User: The target is a PDZ domain-containing protein from Pseudomonadota.

Target sequence: MQQRLGIGFEFSKKTTGAHVLQVEQQSIAESAGLQAGVVILEMAGSTLKESNDVIDAVKRQAPGTWLPLKVMREGMITEIIAKFPPLAK

Starting nanobody, numbered sequentially along its chain: QVQLVESGGGLVQAGGSLRLSCAASGADITRYPITWFRQAPGKEREFVAAVLEIPPLETYLPSVKGRFTISRDNAKNTVYLQMSSLKPEDTAVYYCGGQDYNKVTRSGRIQYWGQGTQVTVSS

The two are predicted to dock like this:
């Protein structure tokens, strides 16, 4: 079973956090309200320092669970919830 | 109680420079992301620049990138906005705002505002 958030992202040497470059149509990220230009600072309360932190956080999400994200957009920090769908029978 | 006080505004000719200060009390700025906003007459308040120590983050409004620099001095509990190559369109009241990084909610908003400092750039 492979879970995907549906973002293209990068990390910078000068700042931490996942800088969202694009959001896939009909993805979990799109449904959660992520947009290009947002910086994801934390997933499930853990600071994102490198790409594997994103990959690992997504891999730990069980179907039907919610992944809280702390993000920055235009100088404001807010919480966004990525809702992973339950398994189809 | 958290208080934010801006200073350093004034009248300056186009092409000039100013340095704004946002002095914080009642909160450690390493725990409160501090963001500069500005509001020109008849316009909505807009984001200018933000800085955060942990995780390290520094972002700018595209129209000021390369001209403005945000920085912090943790010993003085103060955030600065160095403005260079100023243009008449930079004229506005400049505000600093703070959020408690550990109390962010889904509605997310600036929890504390300074009173603002006027910046006027003449031709």
């Amino acid at each position: 079973m492979q879970q995907r958030l549906g973002i293209g992202f990068e990390f910078s040497k000068k700042t931490t956090g996942a800088h969202v470059l694009q959001v896939e149509q009909q993805s979990i990220a799109e449904s959660a309200g992520l947009q290009a230009g947002v910086v994801i600072l934390e997933m499930a309360g853990s600071t994102l320092k490198e790409s594997n932190d994103v990959i690992d956080a997504v891999k730990r999400q069980a179907p039907g669970t919610w992944l809280p994200l702390k993000v920055m957009r235009e100088g404001m920090i807010t919480e966004i919830i990525a809702k992973f769908p339950p398994l189809a029978k | 109680q958290v208080q934010l006080v801006e200073s350093g505004g004034g009248l300056v000719q186009a092409g000039g420079s100013l340095r704004l200060s946002c002095a914080a009390s009642g909160a450690d700025i390493t725990r409160y992301p501090i963001t500069w906003f500005r509001q020109a007459p008849g316009k909505e308040r807009e984001f200018v620049a933000a800085v955060l120590e942990i995780p390290p983050l520094e972002t700018y409004l595209p129209s000021v990138k390369g001209r403005f620099t945000i920085s912090r001095d943790n010993a003085k509990n103060t955030v600065y906005l160095q403005m260079s190559s100023l243009k008449p369109e930079d004229t506005a009241v400049y505000y600093c705002g703070g959020q408690d990084y550990n109390k962010v909610t889904r509605s997310g908003r600036i929890q504390y505002w300074g009173q603002g400092t006027q910046v006027t750039v003449s031709s």

Every structure and binding outcome here is a prediction from a modeled interface, not a measurement.

Sort the binder variant L57->I/T105->Q/G108->L into one of three bins: stronger binder, weaker binder, or no change.

Reply: Weaker binder, by prediction. In the starting design, binder L57 in CDR2 rests against target V39 and M72. In CDR3, T105 forms a backbone hydrogen bond with target E79, and G108 grazes target I77 and T78. The variant cannot be placed reliably, so its contacts offer no explanation. The starting design remains the baseline.

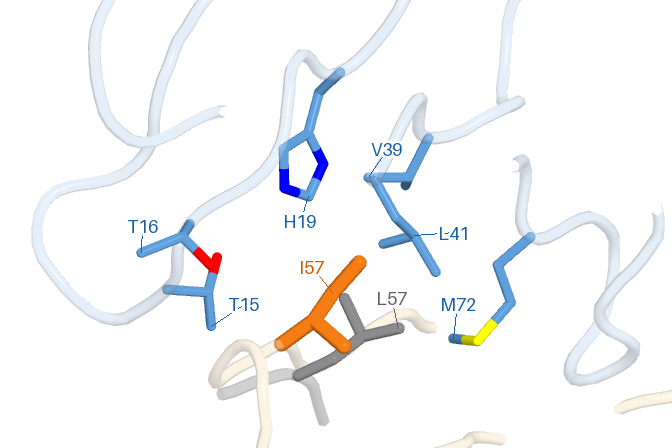
L57->I near target V39, L41 and M72, with the old side chain gray, the new one orange and target residues blue. In every panel, a dashed line is a polar contact in that particular model; the discussion ignores those that don't recur across predictions.

User: Tell me whether V104->Y/R106->W gains or loses affinity for the target.

Reply: It is predicted to lose affinity. Binder V104 sits against target K70, I77 and T78, while binder R106 lies over target E79 and I81. Large aromatic rings may fit poorly along these strands, though the variant's position is too uncertain to confirm that.

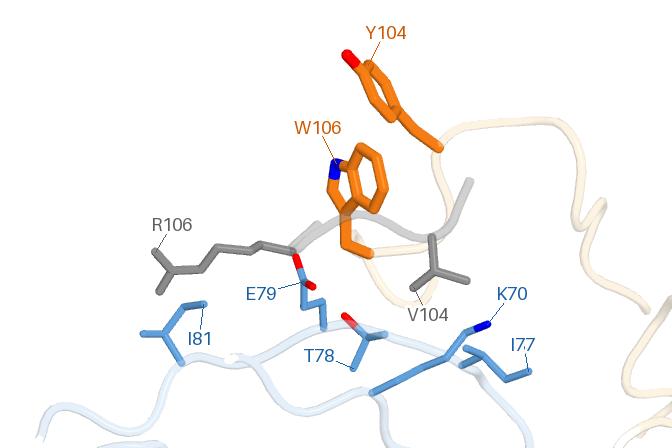
V104->Y/R106->W beside target K70, I77, T78, E79 and I81.

User: Assuming P55->G/T105->I were built, would it beat the baseline at binding the target?

Reply: Probably not; it is expected to fall far short. Binder P55 touches target T47, and binder T105 pairs with the backbone of target E79. Glycine may loosen a loop that proline stiffens, but no dependable complex emerges, and either substitution could be responsible.

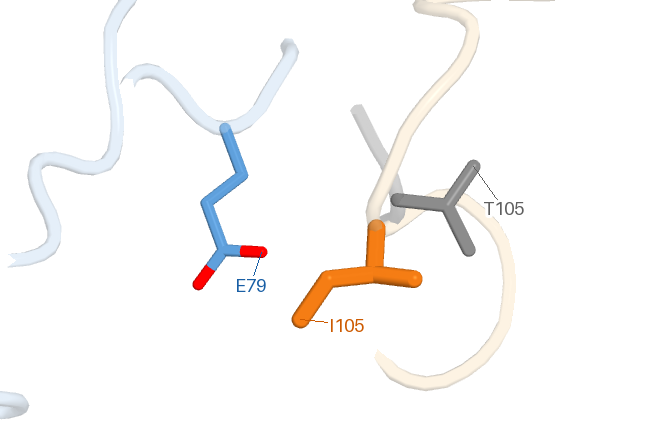
T105->I near target E79, with the variant laid onto the earlier design's pose.

User: Where does P33->L/E58->I belong: stronger binder, weaker binder, or no change?

Reply: A much stronger binder, as modeled. In CDR1, P33 contacts only target I77, whereas leucine also reaches target M72, plausibly covering more of this hydrophobic patch. In CDR2, E58 only brushes target T15, while I58 hydrogen-bonds to it through the binder backbone. Binder P56 gains a similar bond, binder L57 meets target L41, and binder T59 meets target M72. The substitutions share the credit, and both enter the baseline.

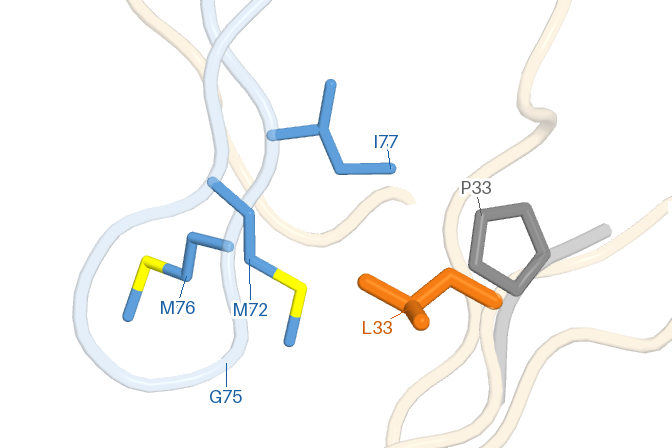
P33->L beside target M72, G75, M76 and I77.

User: Does L33->F/V104->Y gain or lose affinity?

Reply: It loses predicted affinity. Phenylalanine keeps leucine's contacts and adds target G75 and M76. Tyrosine, however, only skims target E79, where valine nestles against target K70 and I77 through E79. Binder R106 also trades its contact with target E79 for a backbone hydrogen bond to target T78. Losing valine's fit may outweigh anything phenylalanine adds.

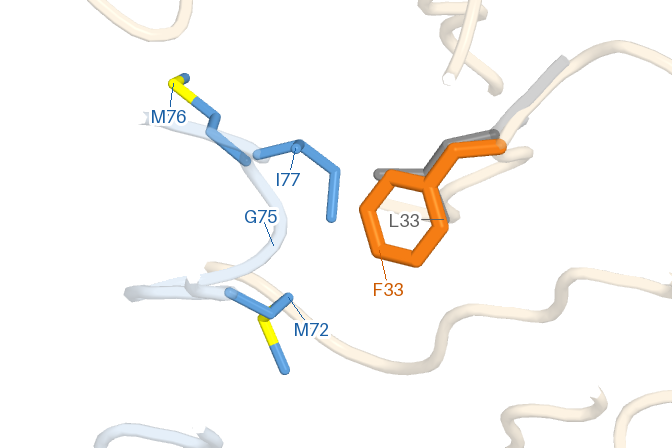
L33->F near target M72, G75, M76 and I77.

User: If V104->W/G108->T were built, would it outbind the baseline?

Reply: Probably not; the prediction has it falling short. Tryptophan retains valine's contacts except target T78, which the new threonine now leans on. Binder T105 loses its backbone pairing with target E79, and binder Y101 trades close contact with target E42 for target L41. A bulky ring may be nudging CDR3 out of place, though threonine could contribute.

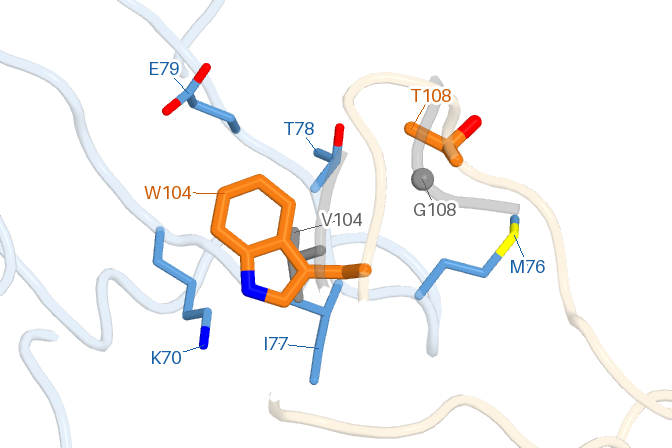
V104->W/G108->T with target K70 and M76 through E79.

User: Classify N102->S/G108->L as stronger, weaker or unchanged.

Reply: Essentially unchanged in predicted binding. Binder position 102 has no lasting contact with either side chain. Leucine settles against target M76 and T78, which glycine hardly reaches, and the backbones of binder T105 and R106 gain hydrogen bonds to target T78. The extra contacts bring no evident benefit, so the baseline stays.

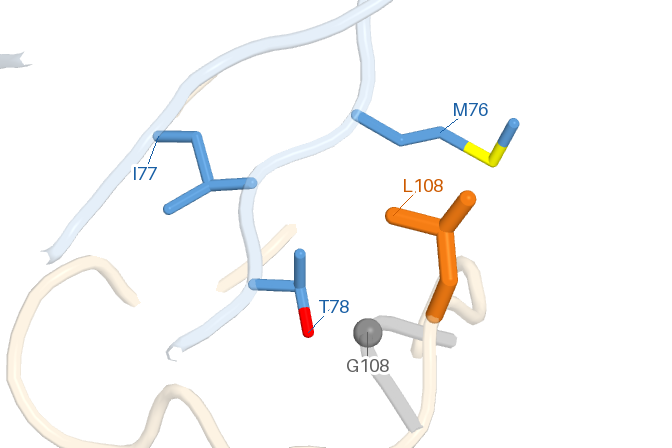
G108->L beside target M76, I77 and T78.

User: Tell me whether affinity rises or falls with L33->E/I58->N/S107->R.

Reply: Computed affinity falls sharply. In the baseline, L33 covers target M72 and I77, I58 bonds to target T15, and S107 grazes target T78. Burying a charged glutamate on the hydrophobic patch would probably be costly, but the substitutions come together and the variant has no trustworthy placement.

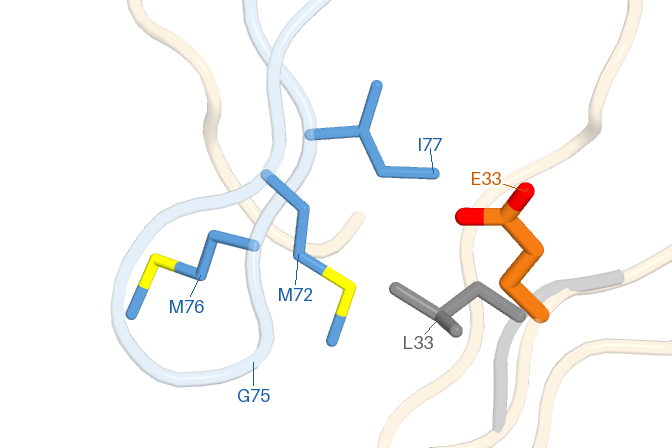
L33->E near target M72 and I77, with the variant laid onto the earlier design's pose.

User: Would L33->Y/L57->Q, once built, beat the baseline?

Reply: Probably not; its predicted binding is far weaker. Tyrosine adds target G75 and M76, as phenylalanine does. Glutamine keeps target M72 but leaves target L41, instead touching target T15 and bonding to the backbone of target T16. Binder P56 and I58 lose their hydrogen bonds to target T15, and binder T59 comes off target M72. The polar glutamine may rearrange CDR2, or the ring may crowd the patch.

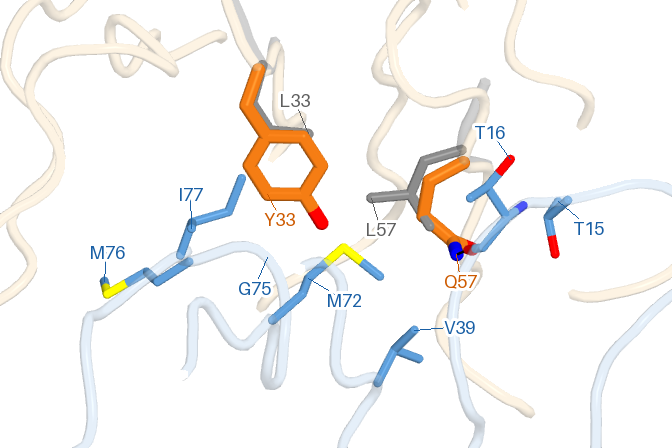
L33->Y/L57->Q among target T15, T16, M72 and I77.

User: Which bin takes D28->S/L57->V: stronger, weaker, or no change?

Reply: Stronger, according to the prediction. Binder position 28 stays off the target before and after. Valine keeps leucine's contact with target M72 and gives up target L41, which binder Y101 picks up. Binder P55 gains target T47, while binder P56 loses its bond to target T15 and binder R106 leaves target E79. These mixed changes do not clearly explain the gain. Both substitutions join the baseline.

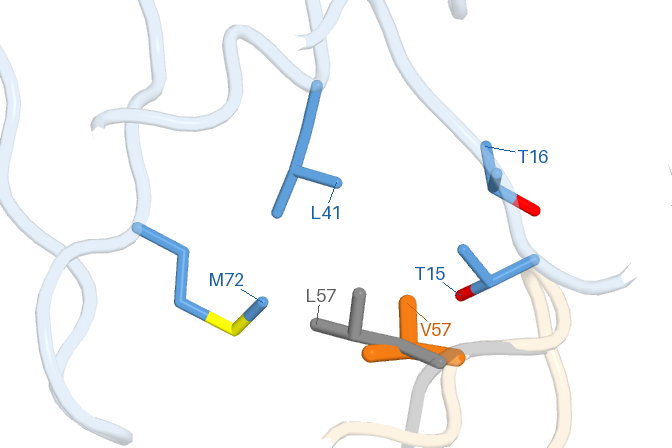
L57->V near target T15, T16, L41 and M72.

User: Is affinity gained or lost with T30->I/Q111->D?

Reply: Neither; modeled affinity is about the same. Neither binder position engages the target consistently, with old or new side chains. Binder V104 slips off target E79 at no apparent cost, and the substitutions are not kept.

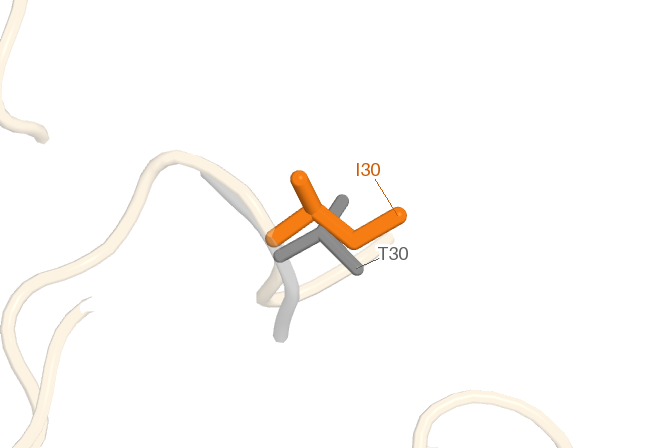
T30->I, with no target residue close enough to be drawn.

User: Assuming T30->I/I54->V/N102->D were made, would it bind better than the baseline?

Reply: Most likely yes, going by the prediction. None of these binder positions holds a stable contact before or after. Elsewhere, binder P55, Y101 and V104 lose touch with target T47, L41 and E79, respectively, so the contacts do not account for the improvement. An indirect effect on loop shape or charge is possible. All three substitutions are carried forward.

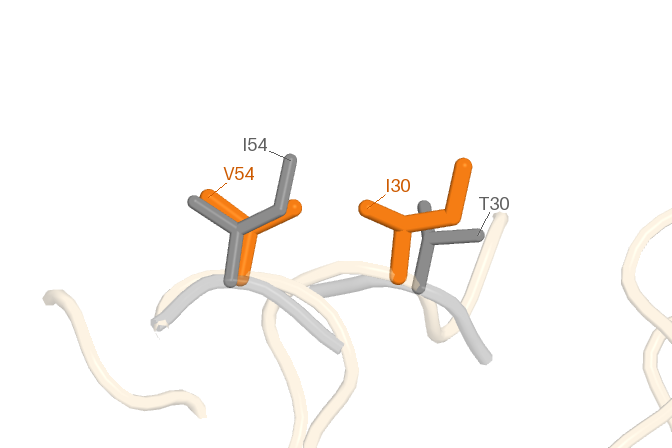
T30->I/I54->V, with no target residue within drawing distance.

User: Sort L33->I/P56->R/R106->N: stronger binder, weaker binder, or no change?

Reply: A weaker binder, as computed. Isoleucine keeps target I77 but misses target M72, suggesting that shape matters as well as hydrophobicity. Arginine preserves proline's backbone bonds to target T16 and adds one to the backbone of target K14. Asparagine only brushes target T78 and E79, both of which binder R106 engages, and binder framework residue F37 loses target M76. Any of these losses could matter.

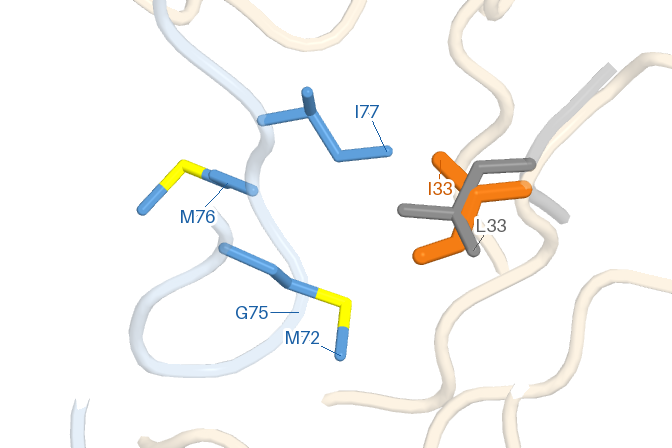
L33->I beside target M72, G75, M76 and I77.

User: Does the L33->P/V54->I variant gain or lose affinity?

Reply: It is expected to lose affinity. Both substitutions restore starting residues, and binder position 54 stays clear of the target either way. Proline retains target I77 but loses target M72. Binder T59 also loses that methionine, and binder V104 leaves target K70. This supports a role for leucine's reach, although the trial does not isolate it.

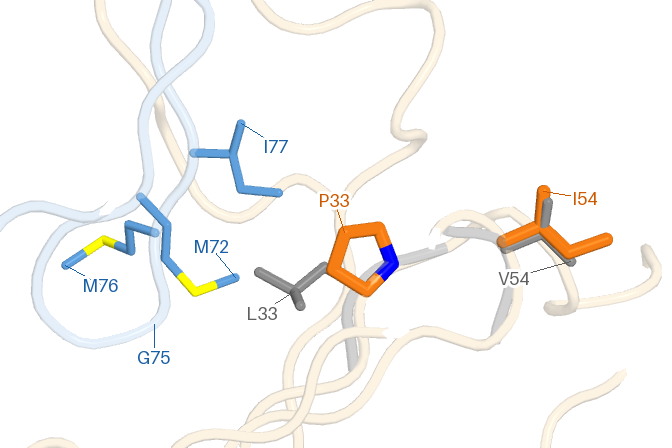
L33->P/V54->I with target M72, G75, M76 and I77.

User: If built, would I58->V/T105->L bind more tightly than the baseline?

Reply: Probably not; they are predicted to be about even. Valine keeps isoleucine's hydrogen bond to target T15, which uses the binder backbone. Leucine retains threonine's backbone bond to target T78 but loses the pairing with target E79, so that pairing seems dispensable here. The baseline stands.

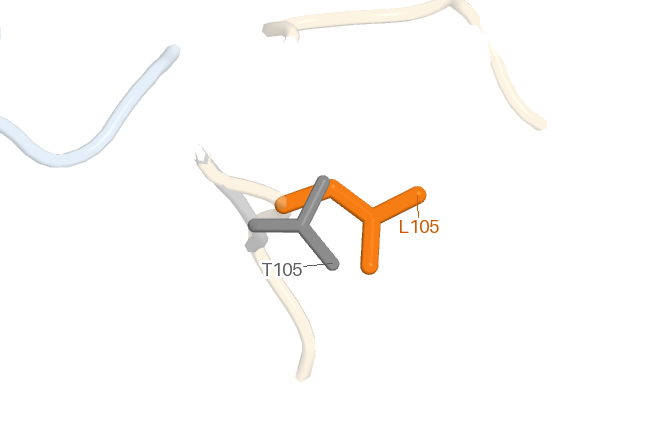
T105->L, with no target residue near enough to show.

User: Is P56->S/T105->F a stronger binder, a weaker binder, or no different?

Reply: Weaker, in the prediction. Serine keeps proline's backbone bonds to target T16 and adds one to target T15. Phenylalanine loses threonine's bonds to target T78 and E79 and merely skims that strand. Since leucine appears tolerated at this position, the larger, rigid ring may be the difficulty, though added flexibility from serine could also count. Neither substitution is kept.

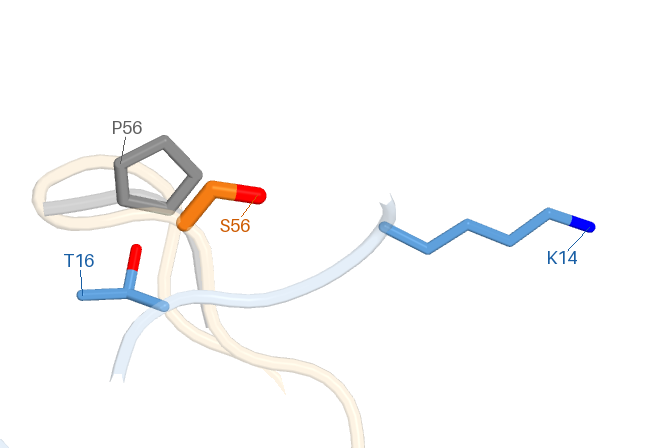
P56->S beside target K14 and T16.

User: Which design is best overall, and what does this target want from a binder?

Reply: The best design carries D28->S/T30->I/P33->L/I54->V/L57->V/E58->I/N102->D and is predicted to bind far better than the start.

Its sequence: QVQLVESGGGLVQAGGSLRLSCAASGASIIRYLITWFRQAPGKEREFVAAVLEVPPVITYLPSVKGRFTISRDNAKNTVYLQMSSLKPEDTAVYYCGGQDYDKVTRSGRIQYWGQGTQVTVSS

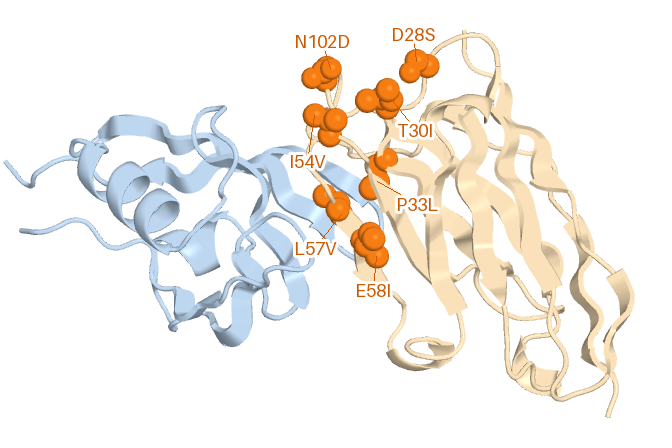
The whole final complex, with the target pale blue, the binder pale orange and side chains that differ from the start as orange spheres.

The predictions favor moderately sized aliphatic side chains around target M72 and I77. Binder L33 spans both, binder V57 and T59 adjoin the methionine, and compact binder V104 fits against target K70, I77 and T78.

Hydrogen bonds from the binder backbone flank this patch: P56 and I58 hold target T16 and T15, while T105 and R106 follow the target strand at T78 and E79. Other contacts come from binder residues that no trial varies. Y101 bonds to target E42 and K70, T35 and Q99 bond to the target backbone at G75 and I77, and hydrophobic F37, F47 and I110 together cover target E74 through M76.

The predictions disfavor variants with aromatics at binder positions 33, 104 or 105, glutamate, proline or isoleucine at 33, or glutamine at 57, although each is seen only alongside other substitutions. Added contacts alone do not ensure better predicted binding, and positions away from the interface can matter too.